An aspartate on a strand of the target lay among the light-chain loops of the starting antibody Fv, its negative charge paired with a lysine. The target was a gammaproteobacterial sequence annotated as a phosphate ABC transporter permease, possibly a single domain of it.

Target sequence: MIRIEKELTIINKLGLHARAATELVKLATSFSADILVQKDGKSVSANSVLGLMMLEGSQNKQVKVVCEGDDAEAAMEAIEALFSARFNEDE

Starting design: VH: QVQLVQSGAEVKKPGASVKVSCKGSGYDFSEGSIHWVRQAPGQRLEWIGEILLPYRIKKYNQKFKGRVTLTVDISASTAYMELSSLRSEDTAVYYCARALFTYDFNGVDIWGQGTLVTVSS VL: DVVMTQSPLSLPVTPGEPASISCRSSQSLLSILGTNKLNWYLQKPGQSPQLLIYGASNRASGVPDRFSGSGSGTDFTLKISRVEAEDVGVYYCMQQYSTPVTFGQGTKVEIK

Backbone model:
Amino acid sequence: MIRIEKELTIINKLGLHARAATELVKLATSFSADILVQKDGKSVSANSVLGLMMLEGSQNKQVKVVCEGDDAEAAMEAIEALFSARFNEDE
Amino acid sequence: QVQLVQSGAEVKKPGASVKVSCKGSGYDFSEGSIHWVRQAPGQRLEWIGEILLPYRIKKYNQKFKGRVTLTVDISASTAYMELSSLRSEDTAVYYCARALFTYDFNGVDIWGQGTLVTVSS
Amino acid sequence: DVVMTQSPLSLPVTPGEPASISCRSSQSLLSILGTNKLNWYLQKPGQSPQLLIYGASNRASGVPDRFSGSGSGTDFTLKISRVEAEDVGVYYCMQQYSTPVTFGQGTKVEIK
């Protein structure tokens, strides 16, 4: 069993709003690893759009992503790429 | 109707290989994963491995490492398990089973009908 | 490997009576999401396994409410409130917390 934690910065202008949260959920559910996203003492599953939106992640805020499972490395790599790509938003 | 349909029974000699197919229907085969599990006569279920379909990540029980190969043909909605260097103790019913990882369900739910592989000299 | 231990291994029952099956894991199955990676299966004679309970306590679709699961961490229980004739077969617990995925020895439930 593999556990990986990283702090990632939200760089897209609109932050972790409904569309961005949906993109993260779609990606996260492609892996068998358990994935948590944490901010300001709140922890939510990356499988929940509503949970992710409740974090209120705005541009330039950081979240801590925790992946635990046998594919945790692949999951984290994919999540990092999604954050770096601004959740596939132009800004 | 969600189904996994496996290839038919096989009789093999020690040292040979066997390749079992598992065809899915009634759902998006590119989602989730396929597990392979076997059951020797009178024995408990024994996990062989898993292939995670979106990224083709393969996990093997170390007991079978080097002898088992898991592959998939998404266009045919079919997963394959090949076991090489067969021994008499490999005589078992081999199952494929699907797992899904959705927000409201995470587990192995649908099993194929099983494929009897008999290894005898 | 995570060792899964079931008891009893043989459980003769009278129809209409309750049945209880224990499953213990050699390490905690509680995930970081707060869920237990423990499933229960029934393998009826001549059939493939069918899912009864996932996440220790959630009934799978189509499973009668006489089946219930409980427990957390290392100790888990499957209960059948009133055993029916179609409930005969071998019951397995399975952990999906770490690889290799492992199963209990099985509990054979049969009508006495």

All structures and outcomes here were computed rather than measured, with each substitution judged by how a predicted complex rated at its interface. Numbering runs sequentially along each chain, and binder residues are always marked heavy or light.

That aspartate was the target's Asp34, and its partner was light Lys37. Light Ile32 and light Leu33 covered it together with target Leu36, while light Tyr97 and light Thr99 reached target Met1 and Asp70, respectively. The heavy chain lay across the target's Ser30, Phe31 and Ser32 and extended to its Asn47 and Asp70.

The first design put glutamate in place of heavy Tyr103, and the modelled interface improved. The tyrosine, in CDR-H3, had rested against target Asn47. Glutamate kept that contact, reached target Ser48 and hydrogen-bonded to it, as a carboxylate is well suited to do. Light Leu33 also gained contact with target Ser45. The substitution was carried forward.

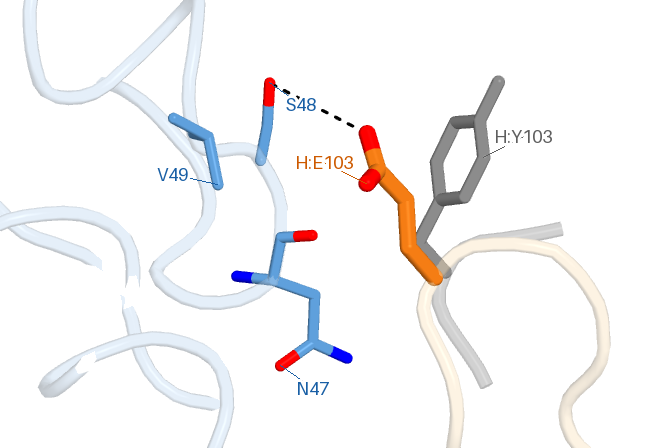
Glutamate (orange) in place of heavy Tyr103 (gray), with target Asn47, Ser48 and Val49 in blue. In every panel, a dashed line is a polar contact in that particular model; a bond that most other predictions lack is treated as absent in the text.

With arginine in place of heavy Asn106, predicted binding was about the same as in the best design so far. This CDR-H3 asparagine had no stable partner, whereas arginine formed a salt bridge with target Asp34 and hydrogen bonds to the backbone of target Ser32 and Ala33. The cost of desolvating and ordering a long, charged side chain may have offset those bonds. Asparagine stayed.

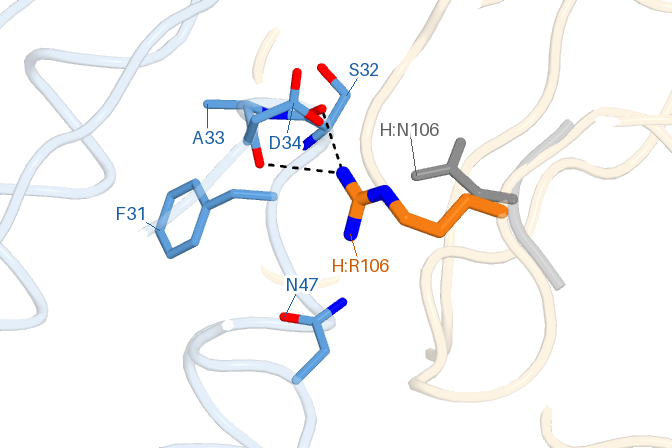
Arginine in place of heavy Asn106, near target Ser32, Ala33 and Asp34.

Alanine in place of heavy Pro54, in CDR-H2, brought a large predicted gain. Both residues only grazed target Ser30, so the local contact did not explain it. Elsewhere, heavy Lys59 gained a salt bridge with target Asp71 and heavy Phe101 reached target Thr29, while light Ile32 left target Val66. Proline restricts the backbone, and its removal may have let the loops settle differently. This became the best design so far.

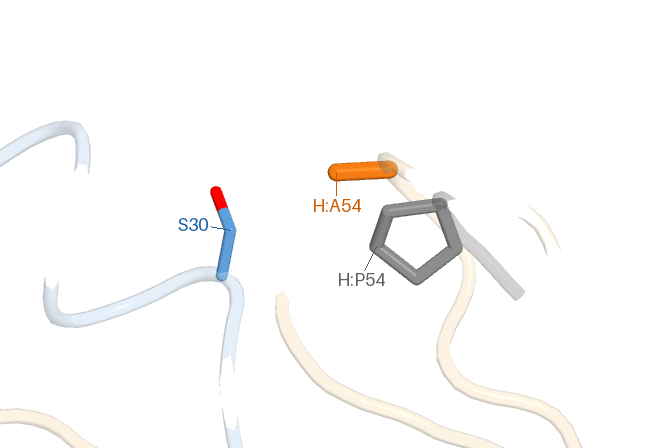
Alanine in place of heavy Pro54, beside target Ser30.

The next design had histidine in place of heavy Phe101 and scored below the best design so far. The CDR-H3 phenylalanine had lain against target Thr29, Phe31 and Ser32. Histidine touched the same residues and added a backbone hydrogen bond to target Asn47. The difference probably lay in the quality of the packing, since imidazole is smaller and more polar than a phenyl ring.

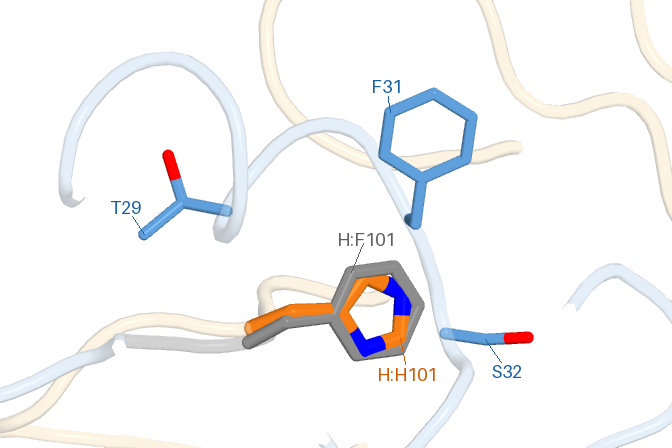
Histidine in place of heavy Phe101, with target Thr29, Phe31 and Ser32.

Tyrosine in place of the same heavy Phe101 had a neutral predicted effect. It held on to target Phe31 and Ser32, gave up target Thr29 and bonded through its backbone to target Asn47. A six-membered aromatic ring therefore seemed to serve with or without a hydroxyl. Phenylalanine was retained.

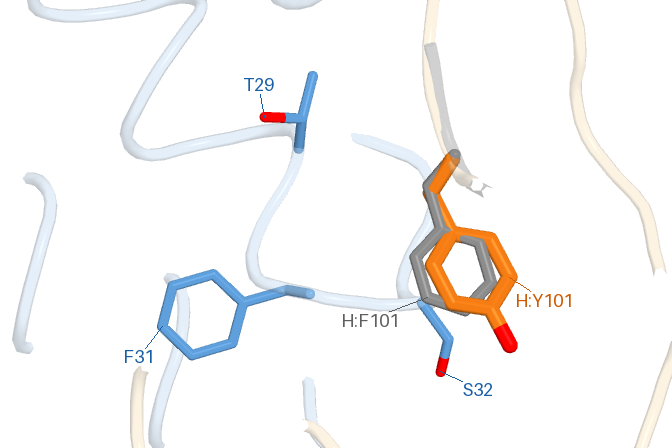
Tyrosine in place of heavy Phe101, with target Thr29, Phe31 and Ser32.

Proline in place of heavy Tyr55 came together with histidine in place of light Lys37, and predicted binding was stronger. In CDR-H2, proline kept the tyrosine's contacts with target Ser30 and Phe31 but no longer reached target Ala78. In CDR-L1, histidine exchanged the salt bridge to target Asp34 for a hydrogen bond and close packing.

Around them, heavy Leu52 met target Asp71, light Ile32 traded target Leu36 for Val66, and light Tyr97 gained a hydrogen bond to target Glu68, although light Thr99 lost its packing against target Asp70. Compact side chains may have allowed a closer fit, but neither substitution was tested alone. Both went into the best design so far.

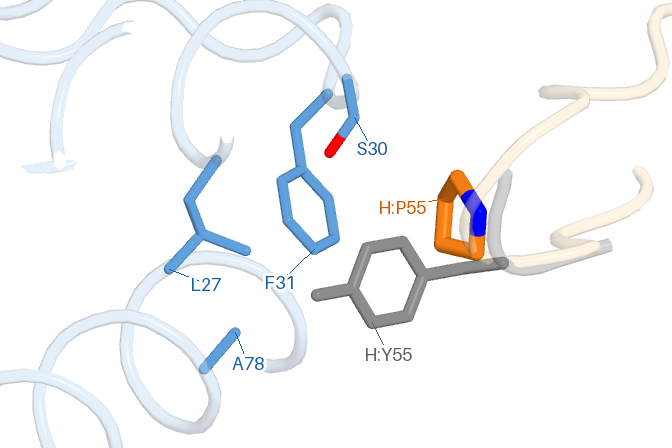
Proline in place of heavy Tyr55, near target Leu27, Ser30, Phe31 and Ala78.

Lysine in place of heavy Thr102 left predicted binding essentially unchanged and was not adopted. The threonine had used its CDR-H3 backbone to bond to target Asn47. Lysine merely brushed target Thr29 and Asn47, finding no acidic partner for its charge.

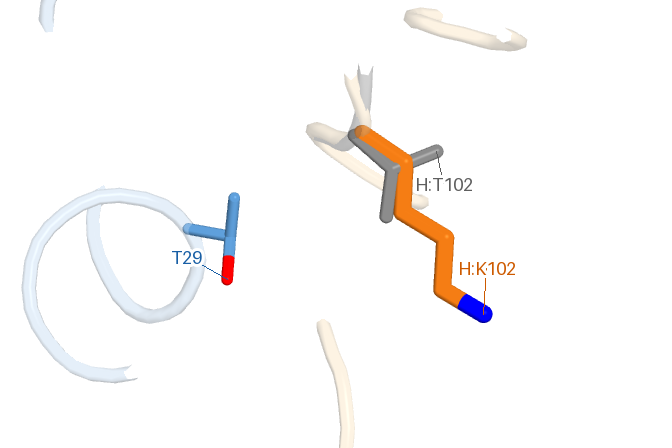
Lysine in place of heavy Thr102, beside target Thr29.

A design with lysine in place of light Thr99, in CDR-L3, scored level with the best design so far. Hydrogen bonds to target Asp70 gave way to packing and a salt bridge, and heavy Lys59 paired with that aspartate too. One polar arrangement apparently did about as well as the other, and threonine remained.

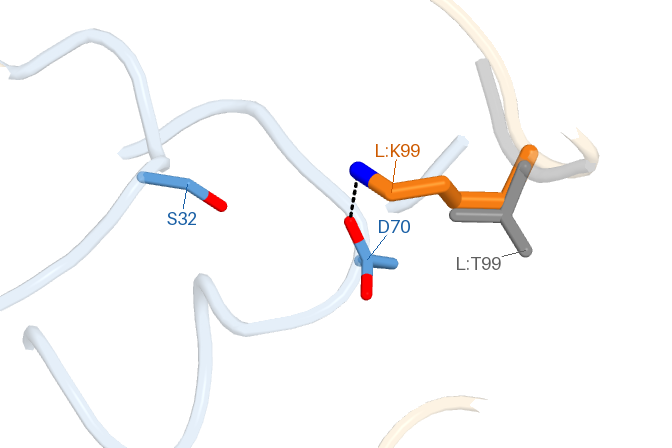
Lysine in place of light Thr99, with target Ser32 and Asp70.

Threonine in place of light Ser31, combined with histidine in place of light Leu33, caused a large predicted loss. In CDR-L1, the serine had only skimmed target Asp34 and Glu68, while the leucine had covered target Asp34, Leu36 and Ser45. The variant could not be placed reliably on the target, so its contacts were unknown. Disrupted leucine packing was a plausible cause, though the branched threonine could also have contributed.

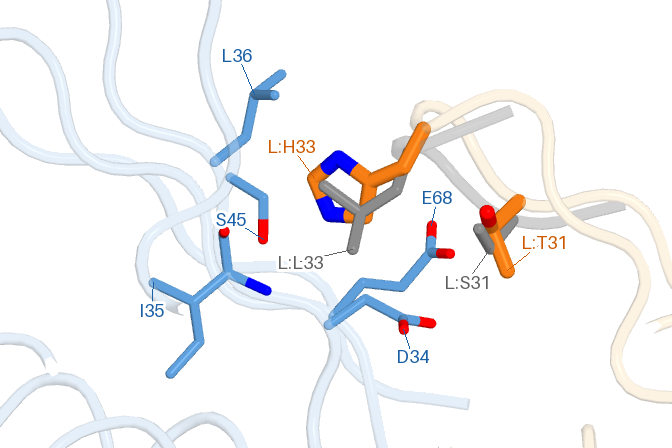
Histidine in place of light Leu33 and threonine in place of light Ser31, laid onto the earlier design's pose near target Asp34, Leu36, Ser45 and Glu68.

Isoleucine in place of light Thr35 and phenylalanine in place of light Tyr97 together made little predicted difference. The CDR-L1 threonine had lacked a steady contact, and isoleucine scarcely reached target Asp34. In CDR-L3, phenylalanine stayed against target Met1 and, having no hydroxyl, packed against target Glu68 without bonding to it. New hydrogen bonds from light Ser31 to target Asp34 and from the light Ile32 backbone to target Glu68 may have compensated. Neither substitution was kept.

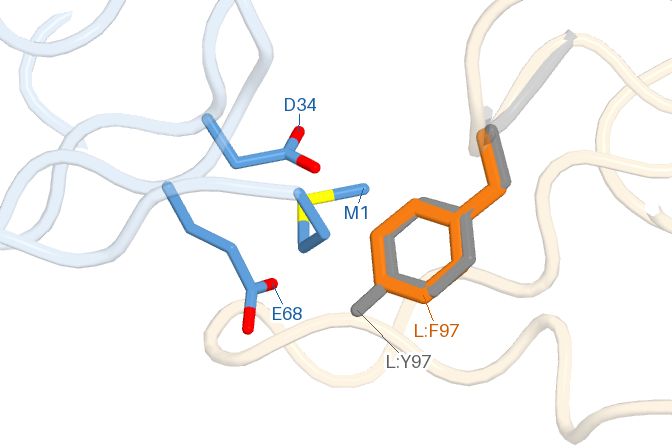
Phenylalanine in place of light Tyr97, with target Met1, Asp34 and Glu68.

Phenylalanine in place of light Tyr97 was then paired with tyrosine in place of heavy Glu103, and predicted binding held steady. The phenylalanine behaved as before. The restored tyrosine lost the hydrogen bond to target Ser48 but now touched both that residue and target Asn47. Glutamate's earlier advantage may thus have depended on the surrounding sequence. The best design so far stood.

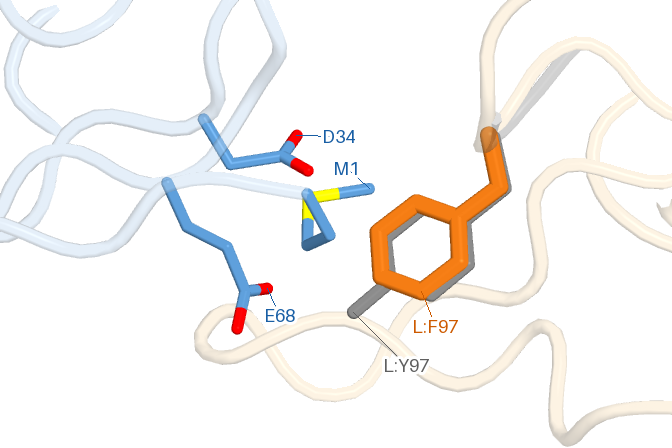
Phenylalanine in place of light Tyr97 in this pairing, near target Met1, Asp34 and Glu68.

With aspartate in place of light Leu33 and tyrosine in place of light Ser98, the modelled interface deteriorated sharply. No trustworthy pose emerged, leaving only the old contacts as a guide. Aspartate would have put a negative charge beside target Asp34 and removed nonpolar cover from target Leu36. Tyrosine added bulk in CDR-L3, where serine had lightly touched target Met1 and Asp70. Either could have been responsible, although both designs that replaced light Leu33 fared very poorly.

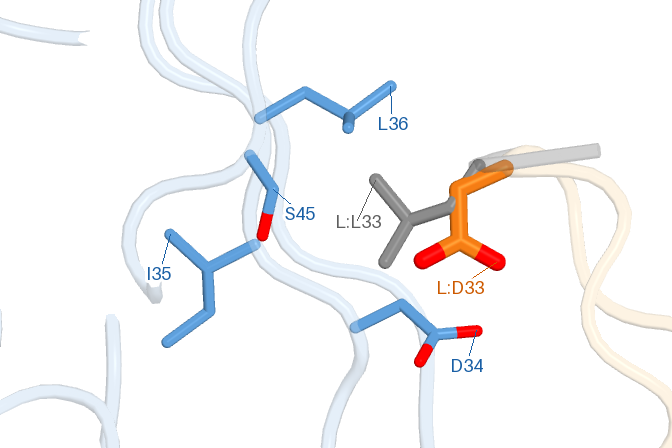
Aspartate in place of light Leu33, with target Asp34, Ile35, Leu36 and Ser45.

Leucine in place of heavy Phe101 made predicted binding weaker. It touched target Thr29 and Asn47 but lost target Phe31 and Ser32, and heavy Glu103 slipped away from target Asn47. Taken with histidine and tyrosine, this suggested that the position needed a broad aromatic face, which hydrophobicity alone could not replace.

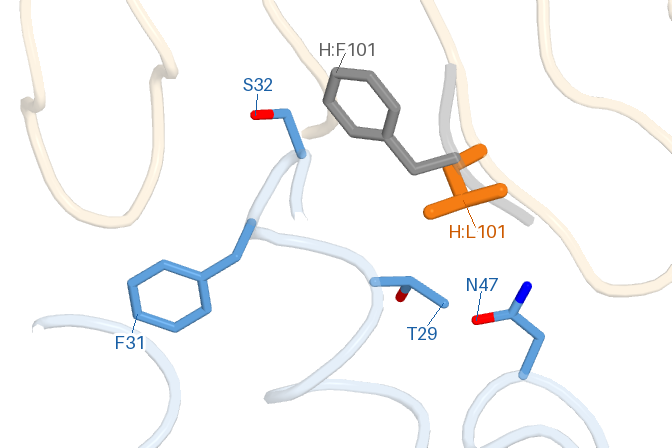
Leucine in place of heavy Phe101, near target Thr29, Phe31, Ser32 and Asn47.

A design carrying threonine in place of light Ile32 and tyrosine in place of light His37 scored far below the best design so far. Tyrosine reproduced the histidine's contacts with target Asp34. Threonine gained hydrogen bonds to target Arg3 and Glu68 but lost the isoleucine's packing against target Asp34 and Val66. Light Leu33 also left target Ser45, and light Tyr97 lost its bond to target Glu68. The new polar bonds may have been poor compensation for nonpolar packing, though the larger tyrosine could equally have disturbed CDR-L1.

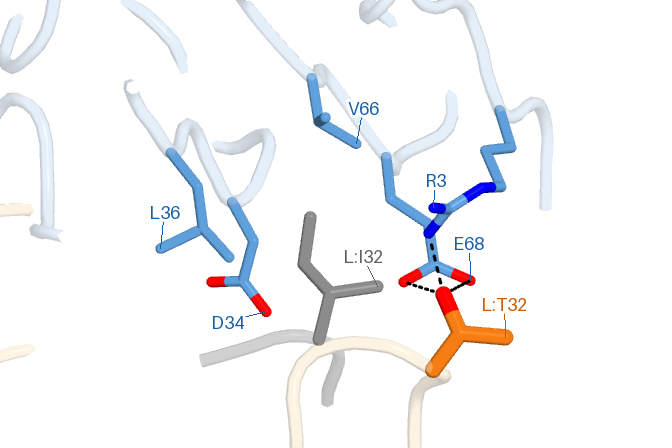
Threonine in place of light Ile32, with target Arg3, Asp34, Leu36, Val66 and Glu68.

For glutamate in place of heavy Ile57, the predicted effect was negative. The CDR-H2 isoleucine had leaned on target Phe31, whereas glutamate contacted target Ala74 instead. This probably sacrificed a hydrophobic contact while introducing a charge with no partner.

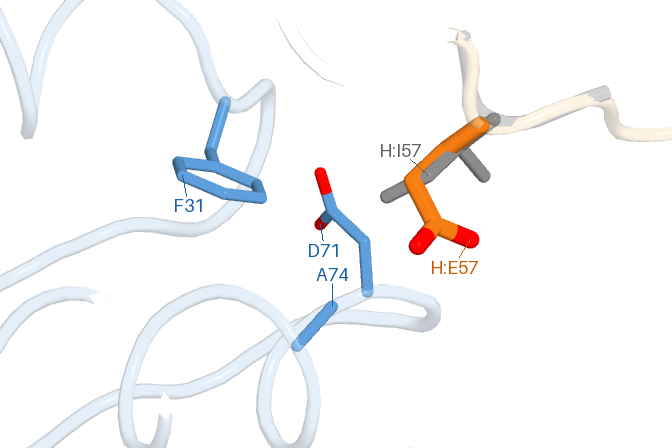
Glutamate in place of heavy Ile57, near target Phe31, Asp71 and Ala74.

Asparagine in place of light Ser31 produced no clear predicted gain or loss. Where serine had made only glancing contact, the longer amide packed against target Asp34 and hydrogen-bonded to it. Light His37 already bonded to that aspartate, which perhaps left little for another partner to add. Serine stayed.

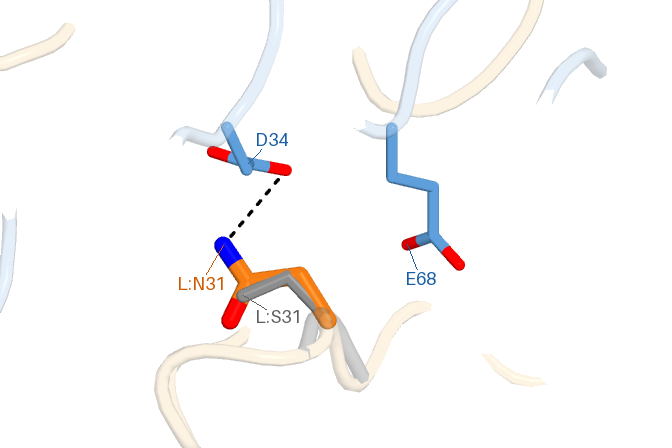
Asparagine in place of light Ser31, with target Asp34 and Glu68.

Threonine in place of heavy Ala54 scored on a par with the best design so far and was not taken up. It sat more fully against target Ser30, without evident benefit. That fitted the idea that the earlier gain came from removing proline more than from any special property of alanine.

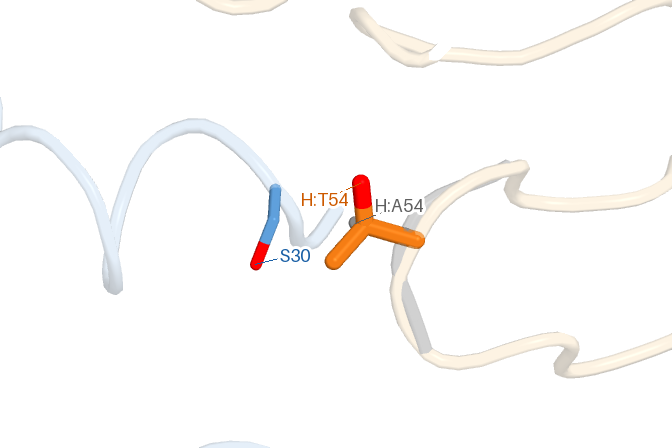
Threonine in place of heavy Ala54, beside target Ser30.

The best design overall carried alanine in place of heavy Pro54, proline in place of heavy Tyr55, glutamate in place of heavy Tyr103 and histidine in place of light Lys37. It scored far above the start, and its interface was predicted with confidence.

Final design: VH: QVQLVQSGAEVKKPGASVKVSCKGSGYDFSEGSIHWVRQAPGQRLEWIGEILLAPRIKKYNQKFKGRVTLTVDISASTAYMELSSLRSEDTAVYYCARALFTEDFNGVDIWGQGTLVTVSS VL: DVVMTQSPLSLPVTPGEPASISCRSSQSLLSILGTNHLNWYLQKPGQSPQLLIYGASNRASGVPDRFSGSGSGTDFTLKISRVEAEDVGVYYCMQQYSTPVTFGQGTKVEIK

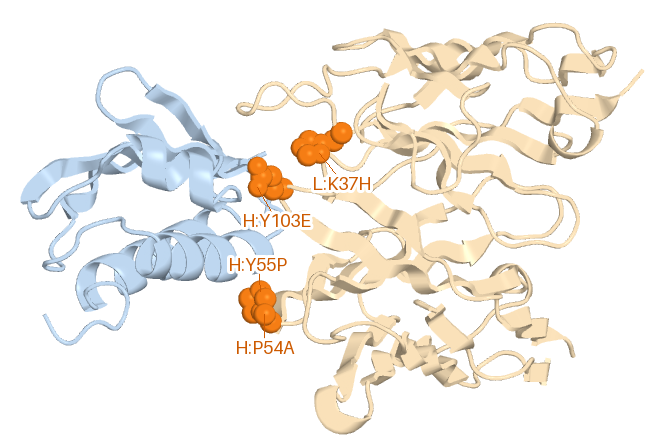
The whole final complex, with the target pale blue, the binder pale orange and the side chains that differ from the start as orange spheres.

Around the target's Phe31, the predictions favored nonpolar packing: phenylalanine or tyrosine at heavy 101 over histidine or leucine, and isoleucine at heavy 57 over glutamate. Alanine or threonine suited heavy 54, where proline was best avoided. Proline did fit at heavy 55, though its benefit was seen only jointly with light His37 facing target Asp34. Glutamate at heavy 103 suited the target's Asn47 and Ser48 loop, although tyrosine did about as well in a later combination.

On the target strands bearing Asp34, Leu36 and Val66, the predictions favored keeping aliphatic side chains at light 32 and 33. Every design that made either polar suffered a large predicted loss, albeit always alongside a second substitution. There was more latitude at light 97, where tyrosine or phenylalanine met target Met1 and Glu68, and at light 99, where threonine or lysine met target Asp70. Extra hydrogen bonds or a salt bridge to target Asp34 from other positions brought no predicted gain, so preserving the packing appeared to matter more than adding polar contacts.